Binder design review: bacterial isopentenyl-diphosphate Delta-isomerase

Target sequence: MRRGPGNRPRASVGSLLVSEESVVLIDEEDRELGVGEKLAVHVSGQLHRAFSVFAFNPAGELLLQRRALGKYHSPGLWTNSACGHPRPGETTEAAAARRFREELGIDAGALREVGILRYRAELADLVENELDHLLVCEVSVDPDPDPDEVVEWRFVPVAELDAWIARARETEFTAWFPPAWEIVSPALPSSRA

Starting minibinder sequence: DEKLKKVLKKFLAFFKEHYEKNKDAFVYSKKEAEEILKKFPDPDKWTDEDFKEILKFLGKFLR

Predicted starting complex, target first:
């Protein structure tokens, strides 16, 4: 890490490194049971907290991202605007705002939770076993994504998105995106532009 | 523990292959990727501290 004005703590002890890559272990009611290291939790398949953000522009189009080709599971697939895991002690909304900025280079608008997807999938050698909190927000500018995380992005009209999912669900989208969209789509205002 | 180390070895191997095919697509992590891949060429010789360092880097490339 580069050193300079506003130094960040260096990785001097394993506890700091573990806390930044830690996820919150939960029961089926989203009650916290403990903390686990991110990769280990995905190898063991323990249930943990996650979130997915669905960001809309003023025209009502959904911001999709295409996952970077270096991602271990689901590389190059289309998915919701941003996703990730709250850190220990981080609210889901705070985690979503942080990851949105990190992945897409812009600030999310006000985030609102609209549902939860109970999600379990085996992807490569990993297991995603999550309560996936689904949040919506608005954005008014184009993203400036981190190319190490996102290889492509699109604003997609809802009608076009529904048709795209219908024809390419299993070949072009992450496993969680279509079922998450089924929860989010009906929760949107009917007068969205 | 042993399953986790096996997965991490496979993950770094996957990352190396993808990185070597697509170096220009790696903008912000390119320098660190080069350092990690150069520093840890032999998975059979990684110490526990090496696993921790590799894990920290690769965490960005999980969900």
């Amino acid at each position: 890490m580069r050193r300079g004005p506003g130094n960040r703590p260096r990785a001097s002890v394993g506890s700091l490194l573990v806390s930044e890559e830690s996820v919150v272990l939960i029961d089926e009611e989203d009650r916290e049971l403990g903390v686990g290291e991110k990769l280990a939790v995905h190898v063991s398949g323990q249930l943990h907290r996650a979130f997915s953000v669905f960001a809309f522009n003023p025209a009502g189009e959904l911001l999709l991202q295409r996952r970077a080709l270096g991602k271990y599971h689901s590389p190059g697939l289309w998915t919701n605007s941003a996703c990730g895991h709250p850190r220990p002690g981080e609210t889901t909304e705070a985690a979503a705002a942080r990851r949105f900025r990190e992945e897409l280079g812009i600030d999310a608008g006000a985030l609102r939770e609209v549902g939860i997807l109970r999600y379990r999938a085996e992807l490569a050698d990993l297991v995603e076993n999550e309560l996936d909190h689904l949040l919506v927000c608005e954005v008014s500018v184009d993203p400036d994504p981190d190319p190490d995380e996102v290889v492509e992005w699109r604003f997609v009209p809802v009608a076009e998105l529904d048709a795209w999912i219908a024809r390419a669900r299993e070949t072009e989208f992450t496993a969680w995106f279509p079922p998450a969209w089924e929860i989010v789509s009906p929760a949107l205002p009917s007068s969205r532009a | 523990d042993e399953k986790l180390k096996k997965v991490l070895k496979k993950f770094l191997a996957f990352f190396k292959e993808h990185y070597e095919k697509n170096k220009d697509a790696f903008v912000y992590s390119k320098k660190e990727a080069e350092e990690i891949l150069k520093k840890f060429p032999d998975p059979d010789k990684w110490t526990d501290e090496d696993f921790k360092e590799i894990l920290k880097f690769l965490g960005k490339f999980l969900r």

All structures and binding outcomes here are computed estimates, and none has been tested by experiment.

Round 1. The F14V variant's predicted affinity for the target is maintained. In the starting design, which is the first baseline, F14 on binder helix 1 lies against target G70, K71 and Y72. The smaller valine reaches only Y72. Elsewhere, binder K10 adds packing against target D125, and binder R63 loses contact with target H85. The ring's extra reach appears to contribute little, and the baseline stays as it is.

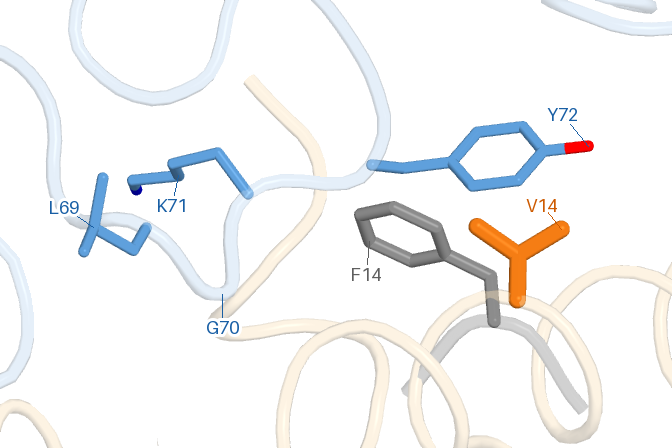
Binder edit F14V beside target L69, G70, K71 and Y72, with the old side chain in gray, the new one in orange and target residues in blue. Dashes in these pictures mark polar contacts in a single prediction; the text goes by what most predictions agree on, which may be fewer bonds.

Round 2. With F11I, affinity for the target is expected to stay put. Binder position 11, also on helix 1, touches target Y72 whether it holds phenylalanine or isoleucine. A branched aliphatic side chain seems to serve about as well as a ring against this tyrosine. The edit is not carried forward.

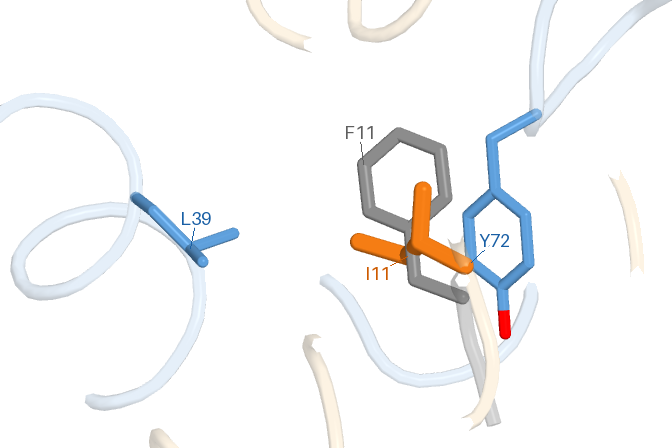
Binder edit F11I with target L39 and Y72.

Round 3. Predicted affinity after F11Y is essentially unchanged. Tyrosine rests against target Y72 as phenylalanine does, and its hydroxyl finds no hydrogen-bond partner on the target. On binder helix 3, K60 and F61 lose their backbone hydrogen bonds to target K71 and Y72, respectively, at no evident net cost. The baseline keeps F11.

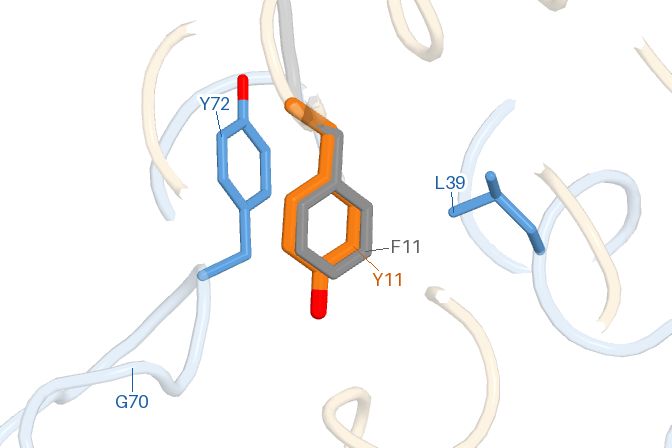
Binder edit F11Y near target L39, G70 and Y72.

Round 4. Were the binder to take on V27L/S29F, the predicted result would be a large loss of binding. In the baseline, loop residue V27 touches target P147 and hydrogen-bonds through its backbone to target D148. Binder S29, on helix 2, bonds to D148 through both backbone and side chain. The variant cannot be placed reliably on the target, so its contacts are unknown. Replacing a small hydroxyl donor with a bulky ring beside a carboxylate is a plausible cause, but the edits are not tested separately. Both are dropped.

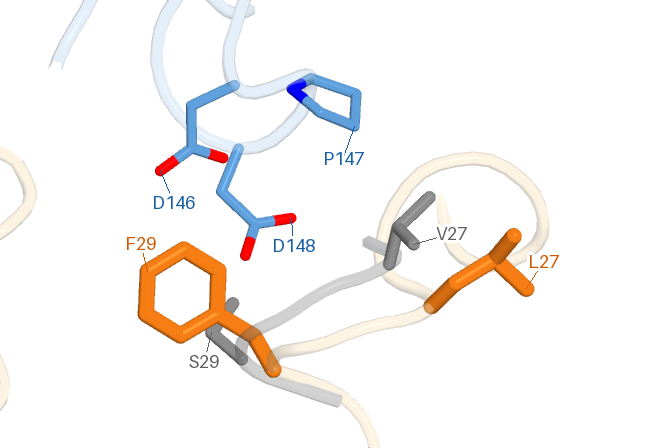
Binder edits V27L/S29F, overlaid on the baseline's pose, with target D146, P147 and D148.

Round 5. The H18Y/V27N variant's computed affinity holds at about the baseline level. On binder helix 1, H18 touches target L69, and tyrosine extends that contact to G70. Binder N27 keeps valine's contact with target P147 and its backbone bond to D148, as might be expected of a bond that needs no particular side chain. Binder R63 loses contact with target H85. Neither edit is kept.

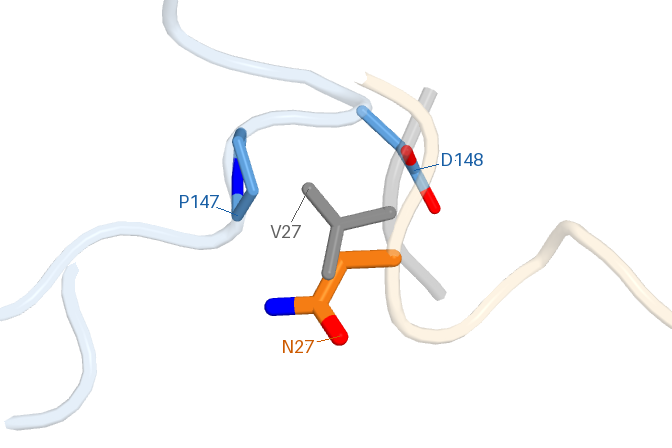
Binder edit V27N beside target P147 and D148.

Round 6. In the event of F14I/R63K, affinity is predicted to stay about the same. Binder I14 retains target Y72 but gives up G70 and K71, while binder K10 gains packing against target D125. At the binder's C-terminus, R63 hydrogen-bonds to target S52, lies against C83, H85 and W176, and forms salt bridges with E128, E130 and D132. Lysine preserves the packing and the E130 bridge only. A long, positively charged side chain may be enough for this acidic pocket. The starting design remains the baseline.

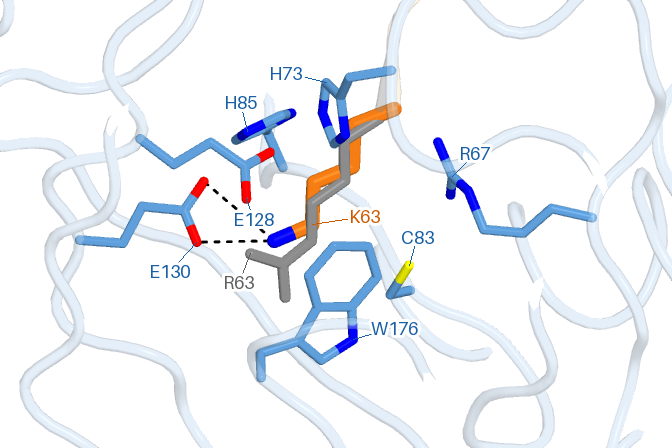
Binder edit R63K among target R67, H73, C83, H85, E128, E130 and W176.

Round 7. Modelled affinity after V27H/L55M is improved. Binder H27 makes the same contacts with target P147 and D148 as valine. On helix 3, L55 touches only target L39, whereas the longer, flexible methionine also reaches E37. Packing shifts elsewhere too: binder L4 trades target L39 for V43, binder F11 gains target L39, and binder A25 takes over from H18 against target L69. Binder F14 loses target K71. Methionine's reach may help, though the gain cannot be assigned to either edit alone. Both enter the baseline.

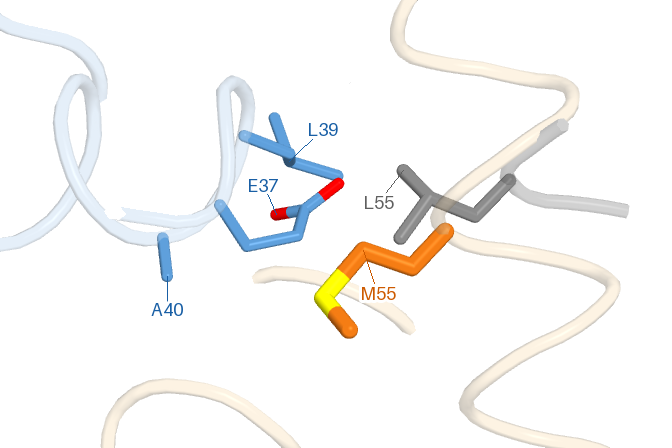
Binder edit L55M with target E37, L39 and A40.

Round 8. Were the binder to adopt F11E/Y28K, the computed result would be a large improvement in binding. Binder F11 lies against target L39, Y72 and L126. Glutamate keeps the L126 contact and hydrogen-bonds to Y72, although it sits near the like charge of target D125. In the binder loop, K28 gives up tyrosine's packing against target D146 and P147 but keeps the backbone bond to D148. Binder H18 gains contact with target Y72 and binder R63 a backbone bond to target K38, while binder K60 and F61 lose their backbone bonds to target K71 and Y72. The new bond to Y72 and a positive charge near the target's aspartates could each contribute, but this round does not separate them. Both edits are carried forward.

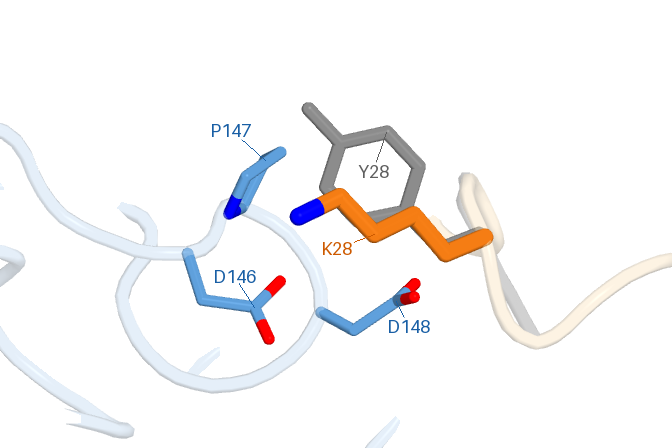
Binder edit Y28K beside target D146, P147 and D148.

Round 9. The H18E/H27F variant's predicted affinity falls sharply. In the current baseline, H18 hydrogen-bonds to the backbone of target L69 and rests against G70 and Y72. Glutamate makes no lasting contact with the target, whereas binder F27 retains histidine's contacts with target P147 and D148. Binder E11 and K56 lose contact with target L126 and E21, respectively, and binder F61 regains its backbone bond to target Y72. The contacts point to position 18 as the likelier cause, without isolating it. Neither edit is kept.

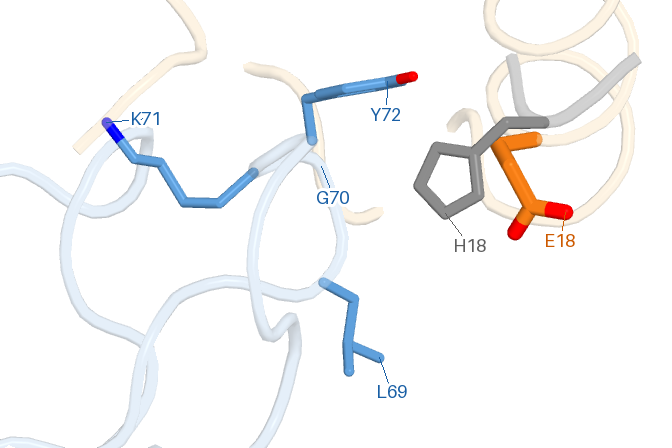
Binder edit H18E with target L69, G70, K71 and Y72.

Round 10. With E11Q/M55A, affinity for the target is expected to decrease. Binder Q11 keeps the hydrogen bond to target Y72 and the contact with L126, and removes the like-charge pairing with D125. Binder A55 still touches target L39 but no longer reaches E37. Thinner packing at position 55 is the more visible explanation, though a cost from glutamine cannot be excluded. The baseline keeps E11 and M55.

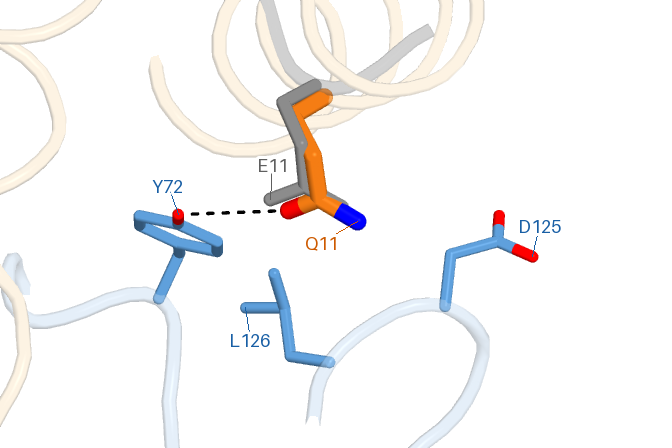
Binder edit E11Q near target Y72, D125 and L126.

Round 11. Predicted affinity after K28L is greatly reduced. Binder K28 contacts the target through a backbone hydrogen bond to D148, and the leucine variant yields no dependable bound arrangement for comparison. Leucine could in principle make the same bond, so the contacts do not explain the loss. Because tyrosine is accommodated here in earlier baselines, a charge is not strictly required. This acidic patch may prefer a side chain with a polar or positive tip to a purely hydrophobic one. K28 stays.

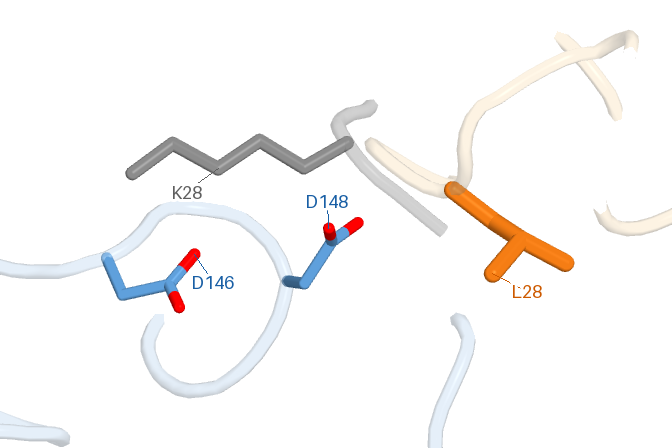
Binder edit K28L, overlaid on the baseline's pose, with target D146 and D148.

Round 12. Were the binder to take on H18N/H27K, the modelled result would be weaker binding. Binder N18 only grazes target L69, G70 and K71, without histidine's hydrogen bond or its contact with Y72. Binder K27 preserves the contacts with target P147 and D148, while binder R63 loses its backbone bond to target K38. Asparagine may be too small to stand in for the ring, although the second edit could share the cost. The baseline is unchanged.

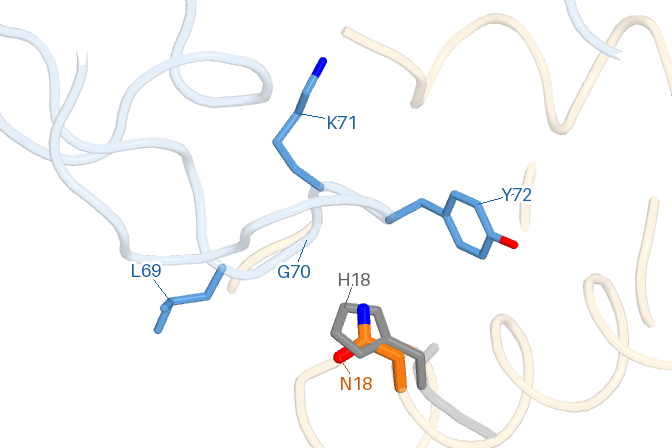
Binder edit H18N beside target L69, G70, K71 and Y72.

Round 13. The H18L/F26Y variant's computed affinity decreases. Binder L18 merely brushes target residues L69 to Y72, and its side chain cannot make histidine's hydrogen bond. In the binder loop, Y26 keeps phenylalanine's contact with target G70 and adds a hydrogen bond to that residue's backbone. Binder E11 loses contact with target L126. One reading is that the added bond fails to offset a looser fit at position 18, but neither edit is tested alone. Both are dropped.

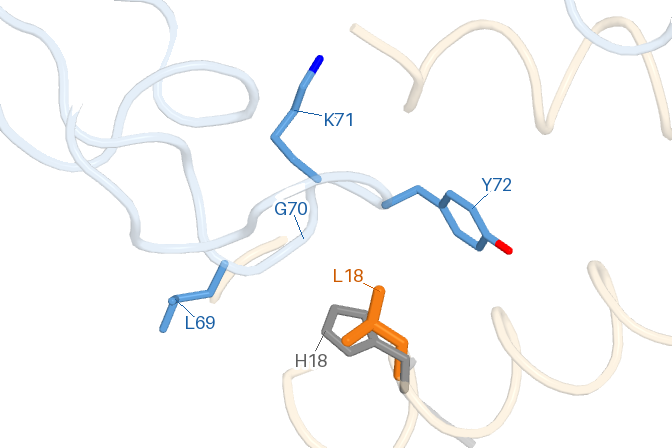
Binder edit H18L with target L69, G70, K71 and Y72.

Round 14. In the event of L4V/R63V, affinity is predicted to drop. On binder helix 1, V4 touches target A40 and V43 just as leucine does. Binder V63, however, touches only target H85. It loses arginine's salt bridges to target E130 and D132, its hydrogen bonds with K38, F51, S52 and H85, and its packing against C83 and W176. Leaving the acidic pocket without a positive charge is the likely cause, consistent with the tolerance of lysine in round 6, though both rounds involve a second edit. The baseline keeps L4 and R63.

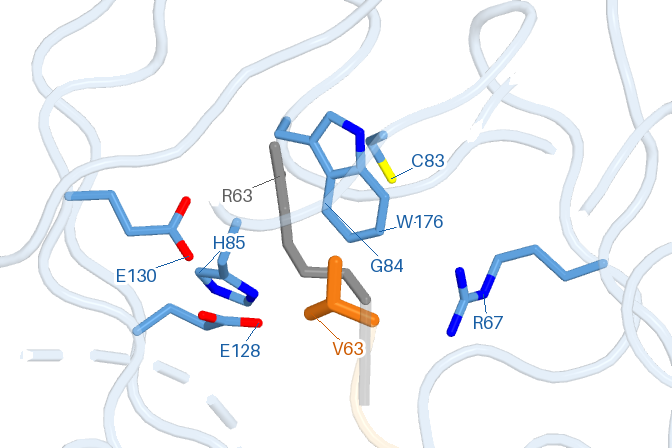
Binder edit R63V among target R67, C83, G84, H85, E128, E130 and W176.

Round 15. Predicted affinity after F14L is improved. In this baseline, binder F14 touches only target Y72, and leucine does the same. Binder K56 loses contact with target E21. These contacts do not explain the gain. Leucine may simply fit better against the tyrosine, although valine and isoleucine, tried on the starting design without benefit, offer no direct comparison. The edit is kept.

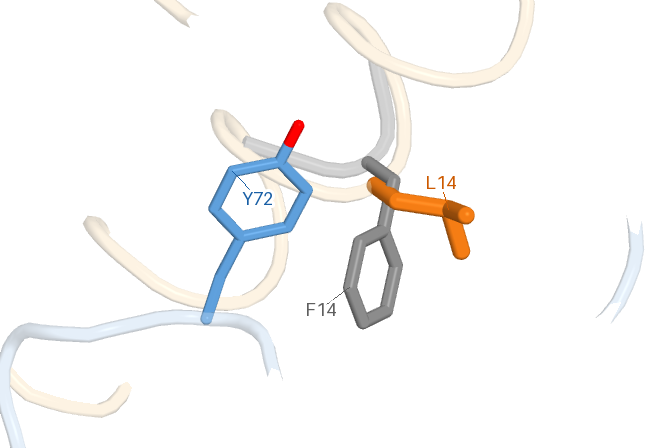
Binder edit F14L beside target Y72.

The best design overall is the round 15 variant, which carries F11E/F14L/V27H/Y28K/L55M. It is predicted to bind far better than the start, and its interface is modelled with confidence.

Final sequence: DEKLKKVLKKELALFKEHYEKNKDAFHKSKKEAEEILKKFPDPDKWTDEDFKEIMKFLGKFLR

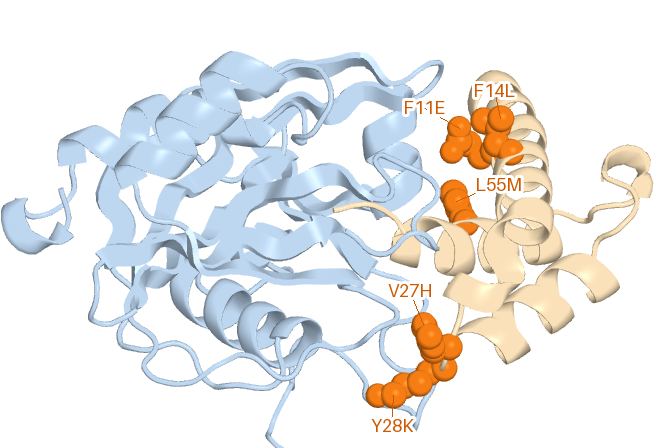
The whole final complex, with the target in pale blue, the binder in pale orange and side chains that differ from the start as orange spheres.

Around target residues L69 to H73, the predictions favor a mix of hydrogen bonding and close packing. In the final design, binder E11 bonds to target Y72 and H73, while binder L14, F15, L58 and F61 surround that tyrosine. Binder position 18 appears to suit a ring, with histidine bonding to the backbone of target L69 and tyrosine tolerated in an early variant. On the target helix bearing L39 and V43, the models favor hydrophobic cover from binder L4, V7, L8, L62 and a long side chain such as M55.

At the target's acidic sites, the predictions favor polar or positive partners. Binder residues 27 to 29 hold target D148 through their backbone, with some latitude at 27, lysine at 28 and serine at 29. Binder K10 pairs with target D125, and binder position 63 suits arginine, or possibly lysine, reaching toward target E130. The clearest thing to avoid is leucine at binder position 28. On the less direct evidence of paired edits, the predictions also disfavor glutamate, asparagine or leucine at 18, a bulky ring at 29, alanine at 55 and a short hydrophobic residue at 63.